Mutations in a minibinder against an addiction module antidote-like protein

The target is an addiction module antidote-like protein from Enterobacteriaceae.

Target sequence: MIGRMKNPPHPGGLIAETLEESGMSIRELAKRLDVAPSTLARLVNEQSAISAEMAIRLAAVIGGAPHLWLGMQMDYDIARAEKVVDISHLAPIDQQDTTESPAHH

Starting binder sequence: MKVNGIKLKKLNEKFDDEENLKRIVKAIRRLQDPDVKLSDIVSVEYYKASDGEDVLLVYVKGRKKPFLAHVLFGSKGRIKIWKGYYVTVEN

All structures and binding changes here come from computational modelling of the interface, not from measurement.

1. Suppose Tyr85Phe were present in strand 6 of the binder. Would it bind more poorly than the starting design, our first reference? Prediction: Yes, more poorly. Tyr85 rests against target Gly3, whereas the phenylalanine design cannot be placed on the target with confidence. Only a hydroxyl is removed, and the contacts do not explain its importance here.

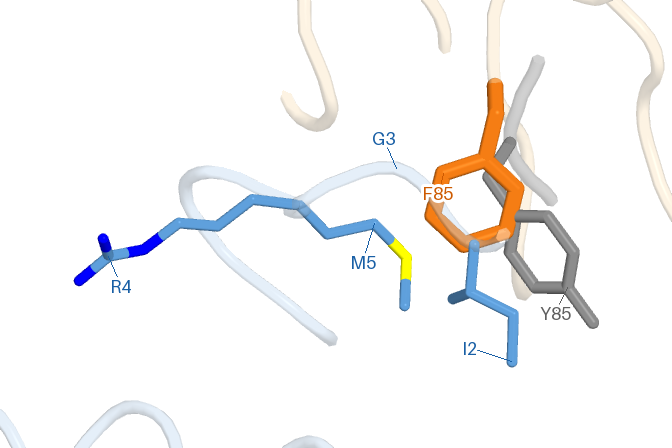
Tyr85Phe, with the old side chain in gray, the new one in orange, and target Ile2, Gly3, Arg4 and Met5 in blue. These views use one predicted model apiece and draw its polar contacts as dashes; the text counts only contacts that most of the models share.

2. Which direction does binding move with Trp82Tyr, in a binder loop? Prediction: Sharply downward. The tryptophan lies against target Pro9, Gly13, Leu14, Glu17 and Met72, and hydrogen-bonds to Glu17. With tyrosine, no reliable complex emerges. Its smaller ring probably cannot both cover this largely nonpolar patch and reach the glutamate.

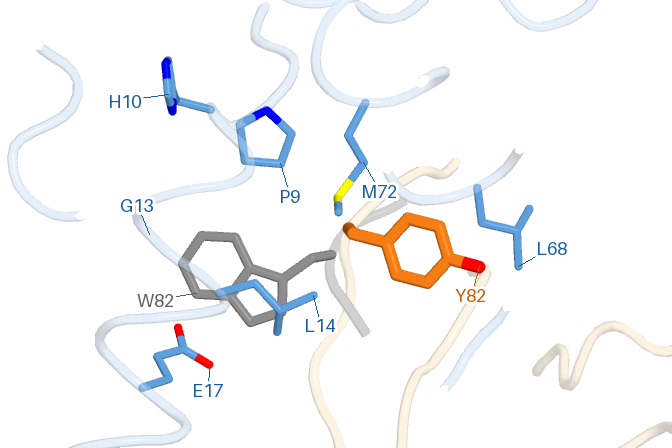
Trp82Tyr among target Pro9, Gly13, Leu14, Glu17 and Met72.

3. Would the Tyr85Gln design outcompete the reference for the target? Prediction: No, plausibly it would lose. A flexible amide replaces the ring that meets target Gly3, and the binder's placement becomes uncertain, leaving no new contacts to interpret. The starting design remains the reference.

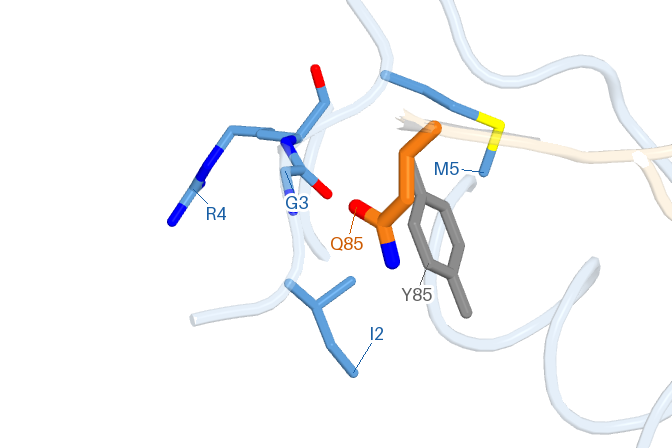
Tyr85Gln, laid onto the earlier design's pose, beside target Ile2, Gly3, Arg4 and Met5.

4. If the loop mutation Lys83Arg went into the binder, would the complex be more or less stable? Prediction: More stable. Arginine keeps lysine's salt bridge to target Asp75 and its contacts with Met5, Leu68 and Met72, while also reaching Gly71. Binder Lys80 gains a hydrogen bond to target Thr18. The broad guanidinium group seems to offer more surface with the same charge. This design becomes the reference.

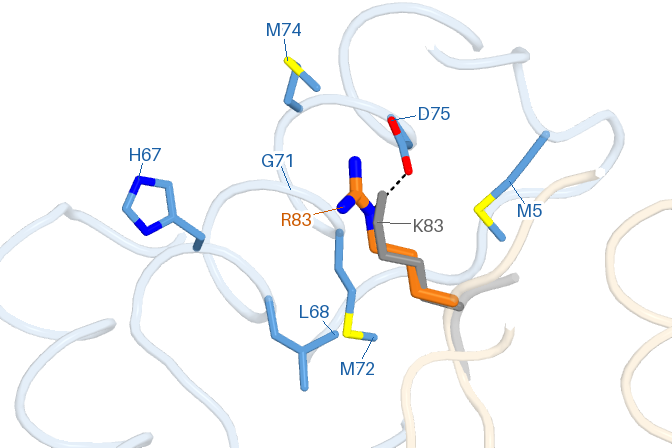
Lys83Arg with target Met5, Leu68, Gly71, Met72 and Asp75.

5. In the computational model, does Leu31Asp in binder helix 1 tighten or loosen the complex? Prediction: It loosens it greatly. Leucine nestles against target Met5 and Pro9, while its backbone hydrogen-bonds to those of target Lys6 and Asn7. The aspartate design finds no dependable docking position, probably because burying a charge against these nonpolar side chains is costly.

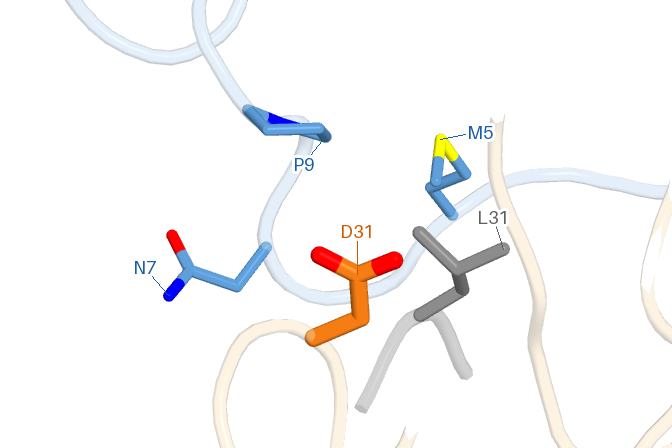
Leu31Asp beside target Met5, Asn7 and Pro9.

6. Suppose Asp51Asn were present in a binder loop. Would this make a poorer binder? Prediction: No, a better one. Aspartate only grazes target Ala65, but the neutral asparagine settles against target His67. Binder Glu53 also reaches His67, and binder Leu72 adds target Ile62 and Trp69. These gains apparently outweigh the loss of binder Leu31's backbone bond to target Asn7, and of contacts from binder His70 and Arg83 to target Leu68. The reference now carries Asn51 and Arg83.

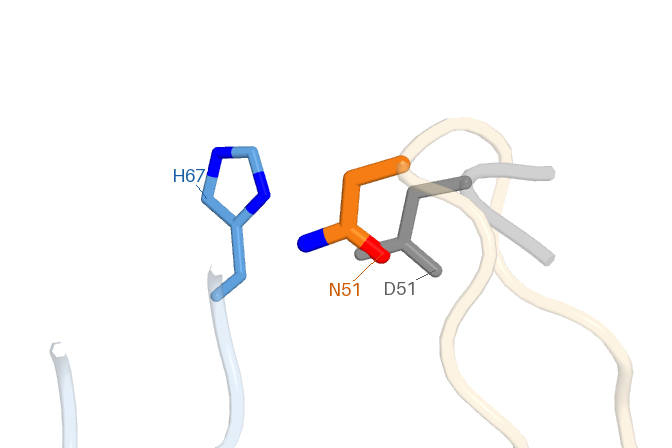
Asp51Asn next to target His67.

7. Which direction does binding move with the binder loop mutations Ser75Lys and Arg83Ser together? Prediction: Steeply downward. Arg83 forms a salt bridge with target Asp75 and a hydrogen bond to the backbone of target Gly71; the short serine makes neither. Ser75 has no lasting contact, and Lys75 only brushes target Glu21 and Ser22. Binder Arg78 gains a salt bridge to target Glu17, but binder Lys80 loses its bond to target Thr18. Losing Arg83 is the likelier cause, though the pair cannot be separated.

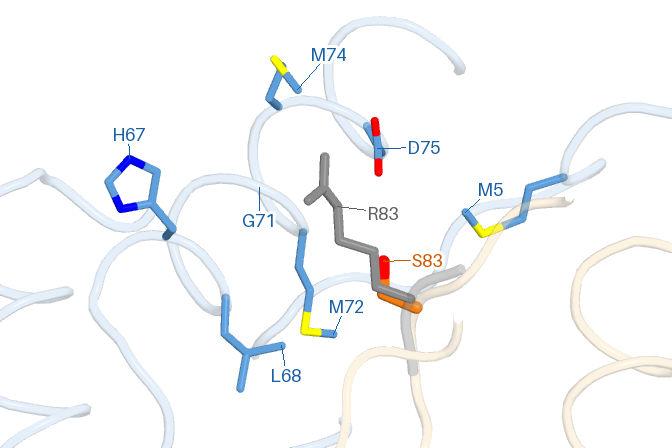
Arg83Ser with target Met5, Gly71, Met72 and Asp75.

8. Would a design with Glu53Asp in binder strand 3 outcompete the reference? Prediction: No, it would probably lose. Glutamate leans on target His67, while aspartate merely skims target Ala65, His67 and Leu68. Binder Leu72 also loses target Ile62. The charge is unchanged, so the shorter reach may be responsible.

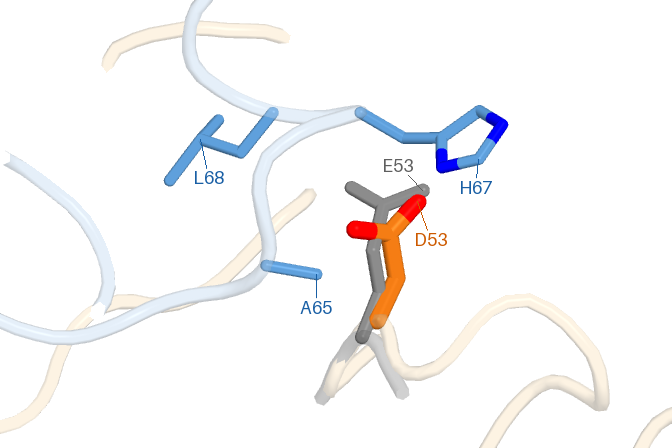
Glu53Asp near target Ala65, His67 and Leu68.

9. If His70Lys went into binder strand 4, would the complex be more or less stable? Prediction: Much less stable. Both side chains make only glancing contact with target Leu68, and binder Lys80 slips off target Glu21. Such small changes do not explain so large a drop, although a full charge beside leucine may be unfavorable.

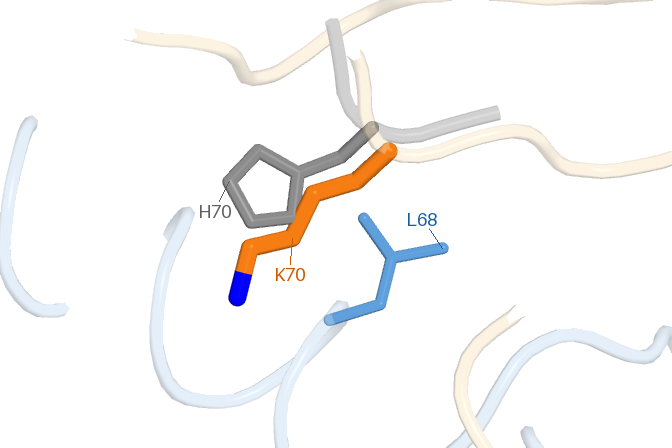
His70Lys beside target Leu68.

10. In the model, do the neighboring binder mutations Arg83Phe and Gly84Ser tighten or loosen the complex? Prediction: They loosen it severely, and no trustworthy arrangement remains. Phenylalanine cannot reproduce arginine's polar bonds to target Gly71 and Asp75. Serine adds a side chain where glycine just reaches target Met5, which might cause crowding. Either mutation, or both, could be responsible.

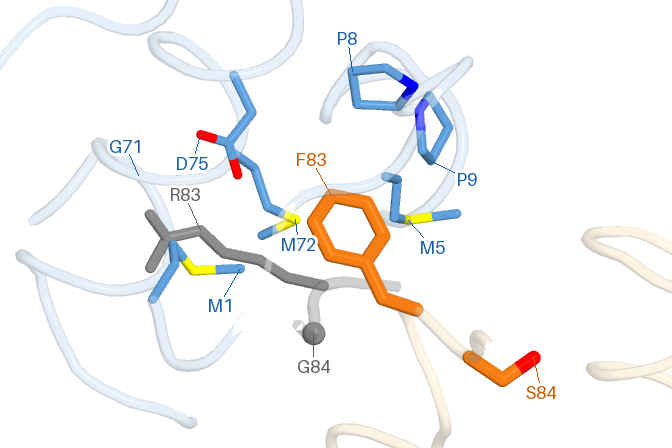
Arg83Phe and Gly84Ser with target Met5, Pro9, Gly71, Met72 and Asp75.

11. Suppose Tyr85Glu were present. Would the binder hold the target more poorly? Prediction: No, about as well as before. In this reference, Tyr85 touches target Gly3, Met5 and Asp75 and hydrogen-bonds to Asp75. Glutamate keeps none of this, although binder Arg83 now lies closer against Asp75. The contacts do not explain why glutamate is tolerated here when phenylalanine and glutamine set back the starting design. The reference is unchanged.

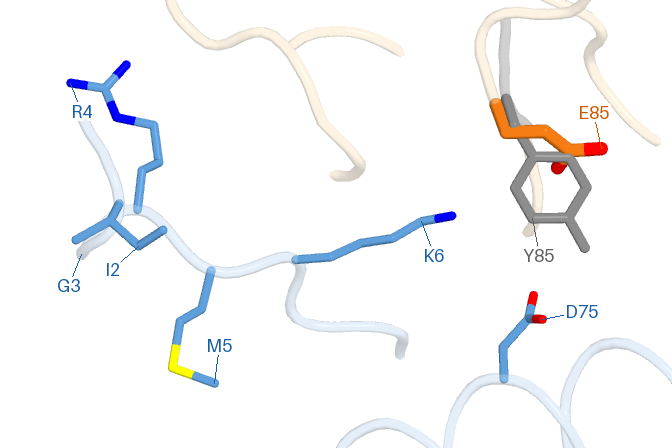
Tyr85Glu with target Gly3, Met5, Lys6 and Asp75.

12. Which direction does binding move with Asn4Asp, in a binder loop? Prediction: Nowhere; it stays essentially flat. Neither residue engages the target consistently, which probably makes the added charge unimportant. Target Met5 trades binder Tyr85 for Arg83 as a neighbor. The mutation is not kept.

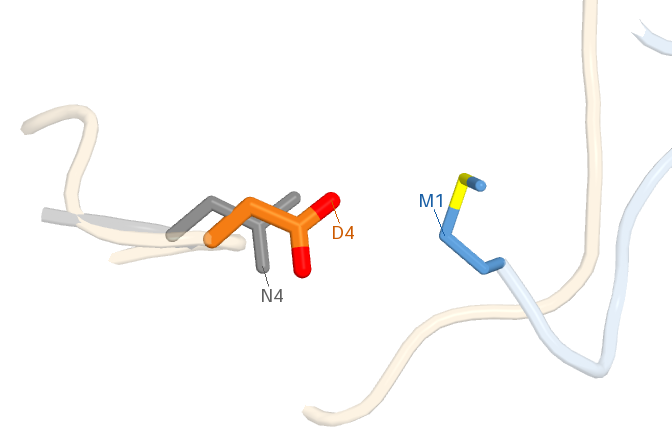
Asn4Asp with target Met1.

13. Would the Glu53Met design outcompete the reference? Prediction: No, it would plausibly lose. Methionine lies against target Gly64, Ala65 and Leu68 instead of His67. Binder His70 and Arg83 regain target Leu68, but binder Asn51 leaves His67, and binder Leu72 leaves target Ile62 and Trp69. The nonpolar side chain appears to undo much of the arrangement that came with Asp51Asn.

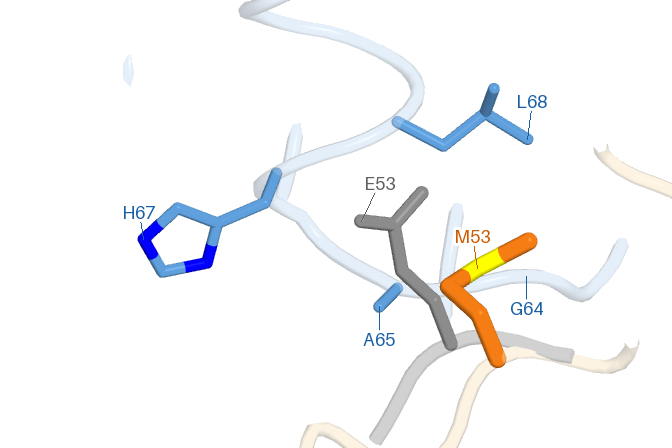
Glu53Met among target Gly64, Ala65, His67 and Leu68.

14. If Asn12Asp and Arg30Lys went into the binder, would the complex be more or less stable? Prediction: About equally stable. Loop position 12 has no persistent contact in either form. In helix 1, Arg30 only grazes target Pro9, and lysine has no regular partner. Both sites seem peripheral, although binder Leu31 loses its backbone bond to target Lys6. Neither mutation is carried forward.

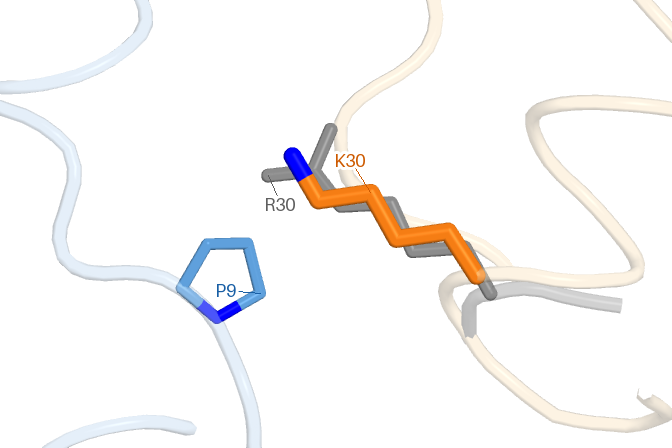
Arg30Lys near target Pro9.

15. In the model, does Gly74Ala in binder strand 4 tighten or loosen the complex? Prediction: It loosens it greatly. Glycine has no sustained contact with the target, yet alanine leaves the binding geometry unresolved. Direct contacts offer no explanation; the binder may need glycine's small size or unusual backbone angles here.

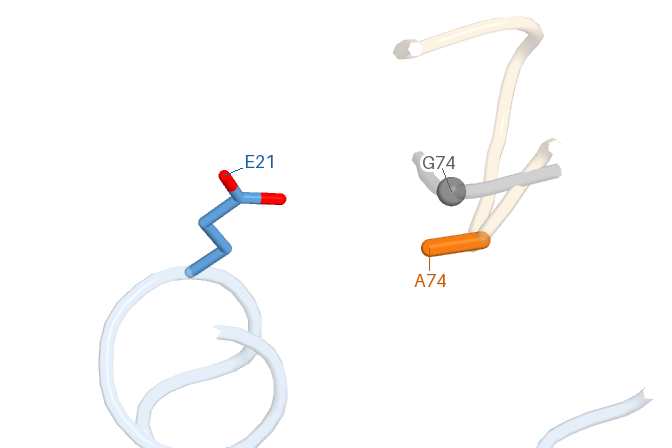
Gly74Ala with target Glu21.

16. Suppose the loop mutations Gln32Glu and Arg83Val were present. Would this be a poorer binder? Prediction: Yes, a far poorer one. Binder position 32 exchanges a hydrogen bond to the backbone of target Arg4 for a salt bridge with target Lys6. Valine meets target Met1, Met5 and Met72 but forfeits the bonds to Gly71 and Asp75. The binder's N-terminal segment picks up target Ile2, while binder Leu31, Asn51 and Leu72 lose contacts. Suspicion again falls on removing Arg83, though that mutation is not isolated.

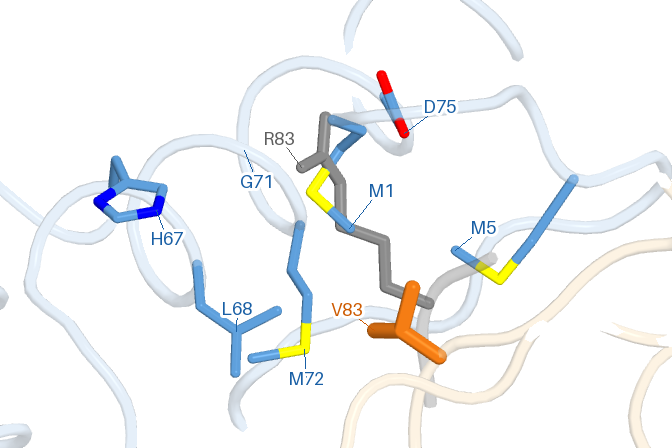
Arg83Val with target Met1, Met5, Gly71, Met72 and Asp75.

17. Which direction does binding move with Trp82His in the binder? Prediction: Far downward. Histidine retains the hydrogen bond to target Glu17 and contacts with Pro9, Leu14 and Met72, but no longer presses against Gly13 or Glu17. Taken with the tyrosine design, this suggests that the site needs tryptophan's broad ring system, and that a hydrogen bond is not enough.

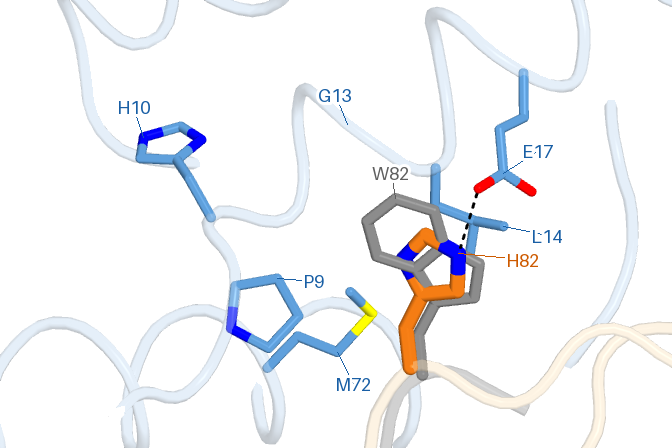
Trp82His among target Pro9, Gly13, Leu14, Glu17 and Met72.

18. Would a design with Ser75Pro and Tyr85His outcompete the reference? Prediction: Yes, plausibly it would. Proline rests on target Glu21, where serine has no stable contact, and may stiffen its binder loop. His85 only brushes target Gly3, giving up Met5 and Asp75, while binder Arg83 adds packing against Asp75. Proline is a tempting explanation, but neither mutation is tested alone. Both are kept.

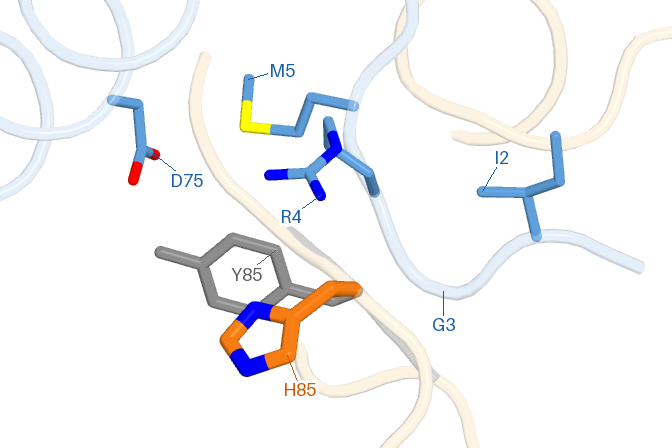
Tyr85His beside target Gly3, Met5 and Asp75.

The best design overall carries Asp51Asn, Ser75Pro, Lys83Arg and Tyr85His. Its interface is modelled with confidence, and it is predicted to bind far better than the starting design.

Final binder sequence: MKVNGIKLKKLNEKFDDEENLKRIVKAIRRLQDPDVKLSDIVSVEYYKASNGEDVLLVYVKGRKKPFLAHVLFGPKGRIKIWRGHYVTVEN

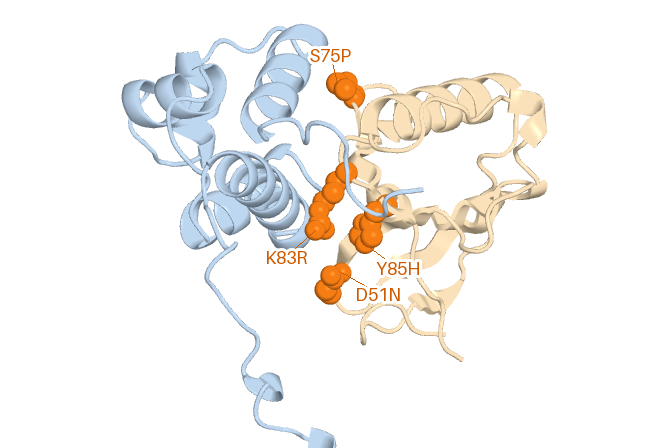
The whole final complex, with the target in pale blue, the binder in pale orange and the side chains that differ from the start as orange spheres.

What, then, does this target want from a binder? The predictions favor tryptophan at binder position 82, covering the patch around target Pro9, Leu14 and Met72 while bonding to Glu17. They favor a nonpolar leucine at 31 against target Met5 and Pro9, and arginine at 83 to pair with target Asp75. Near target His67, asparagine is preferred to aspartate at binder position 51, and glutamate to aspartate or methionine at 53.

In the final model, binder Leu72 also covers a nonpolar surface that includes target Ile62, Leu68 and Trp69, while binder Arg78 and Lys80 supply positive charge to the acidic patch of target Glu17 and Glu21. None of these three binder positions is tested by mutation. Binder Pro75 and His85 are favored as a pair, and positions 4, 12 and 30 tolerate the modest changes tried.

The predictions argue against a smaller ring at binder position 82, aspartate at 31, lysine at 70 and even alanine at 74. Giving up the positive charge at 83 also looks costly, though that evidence comes only from paired mutations.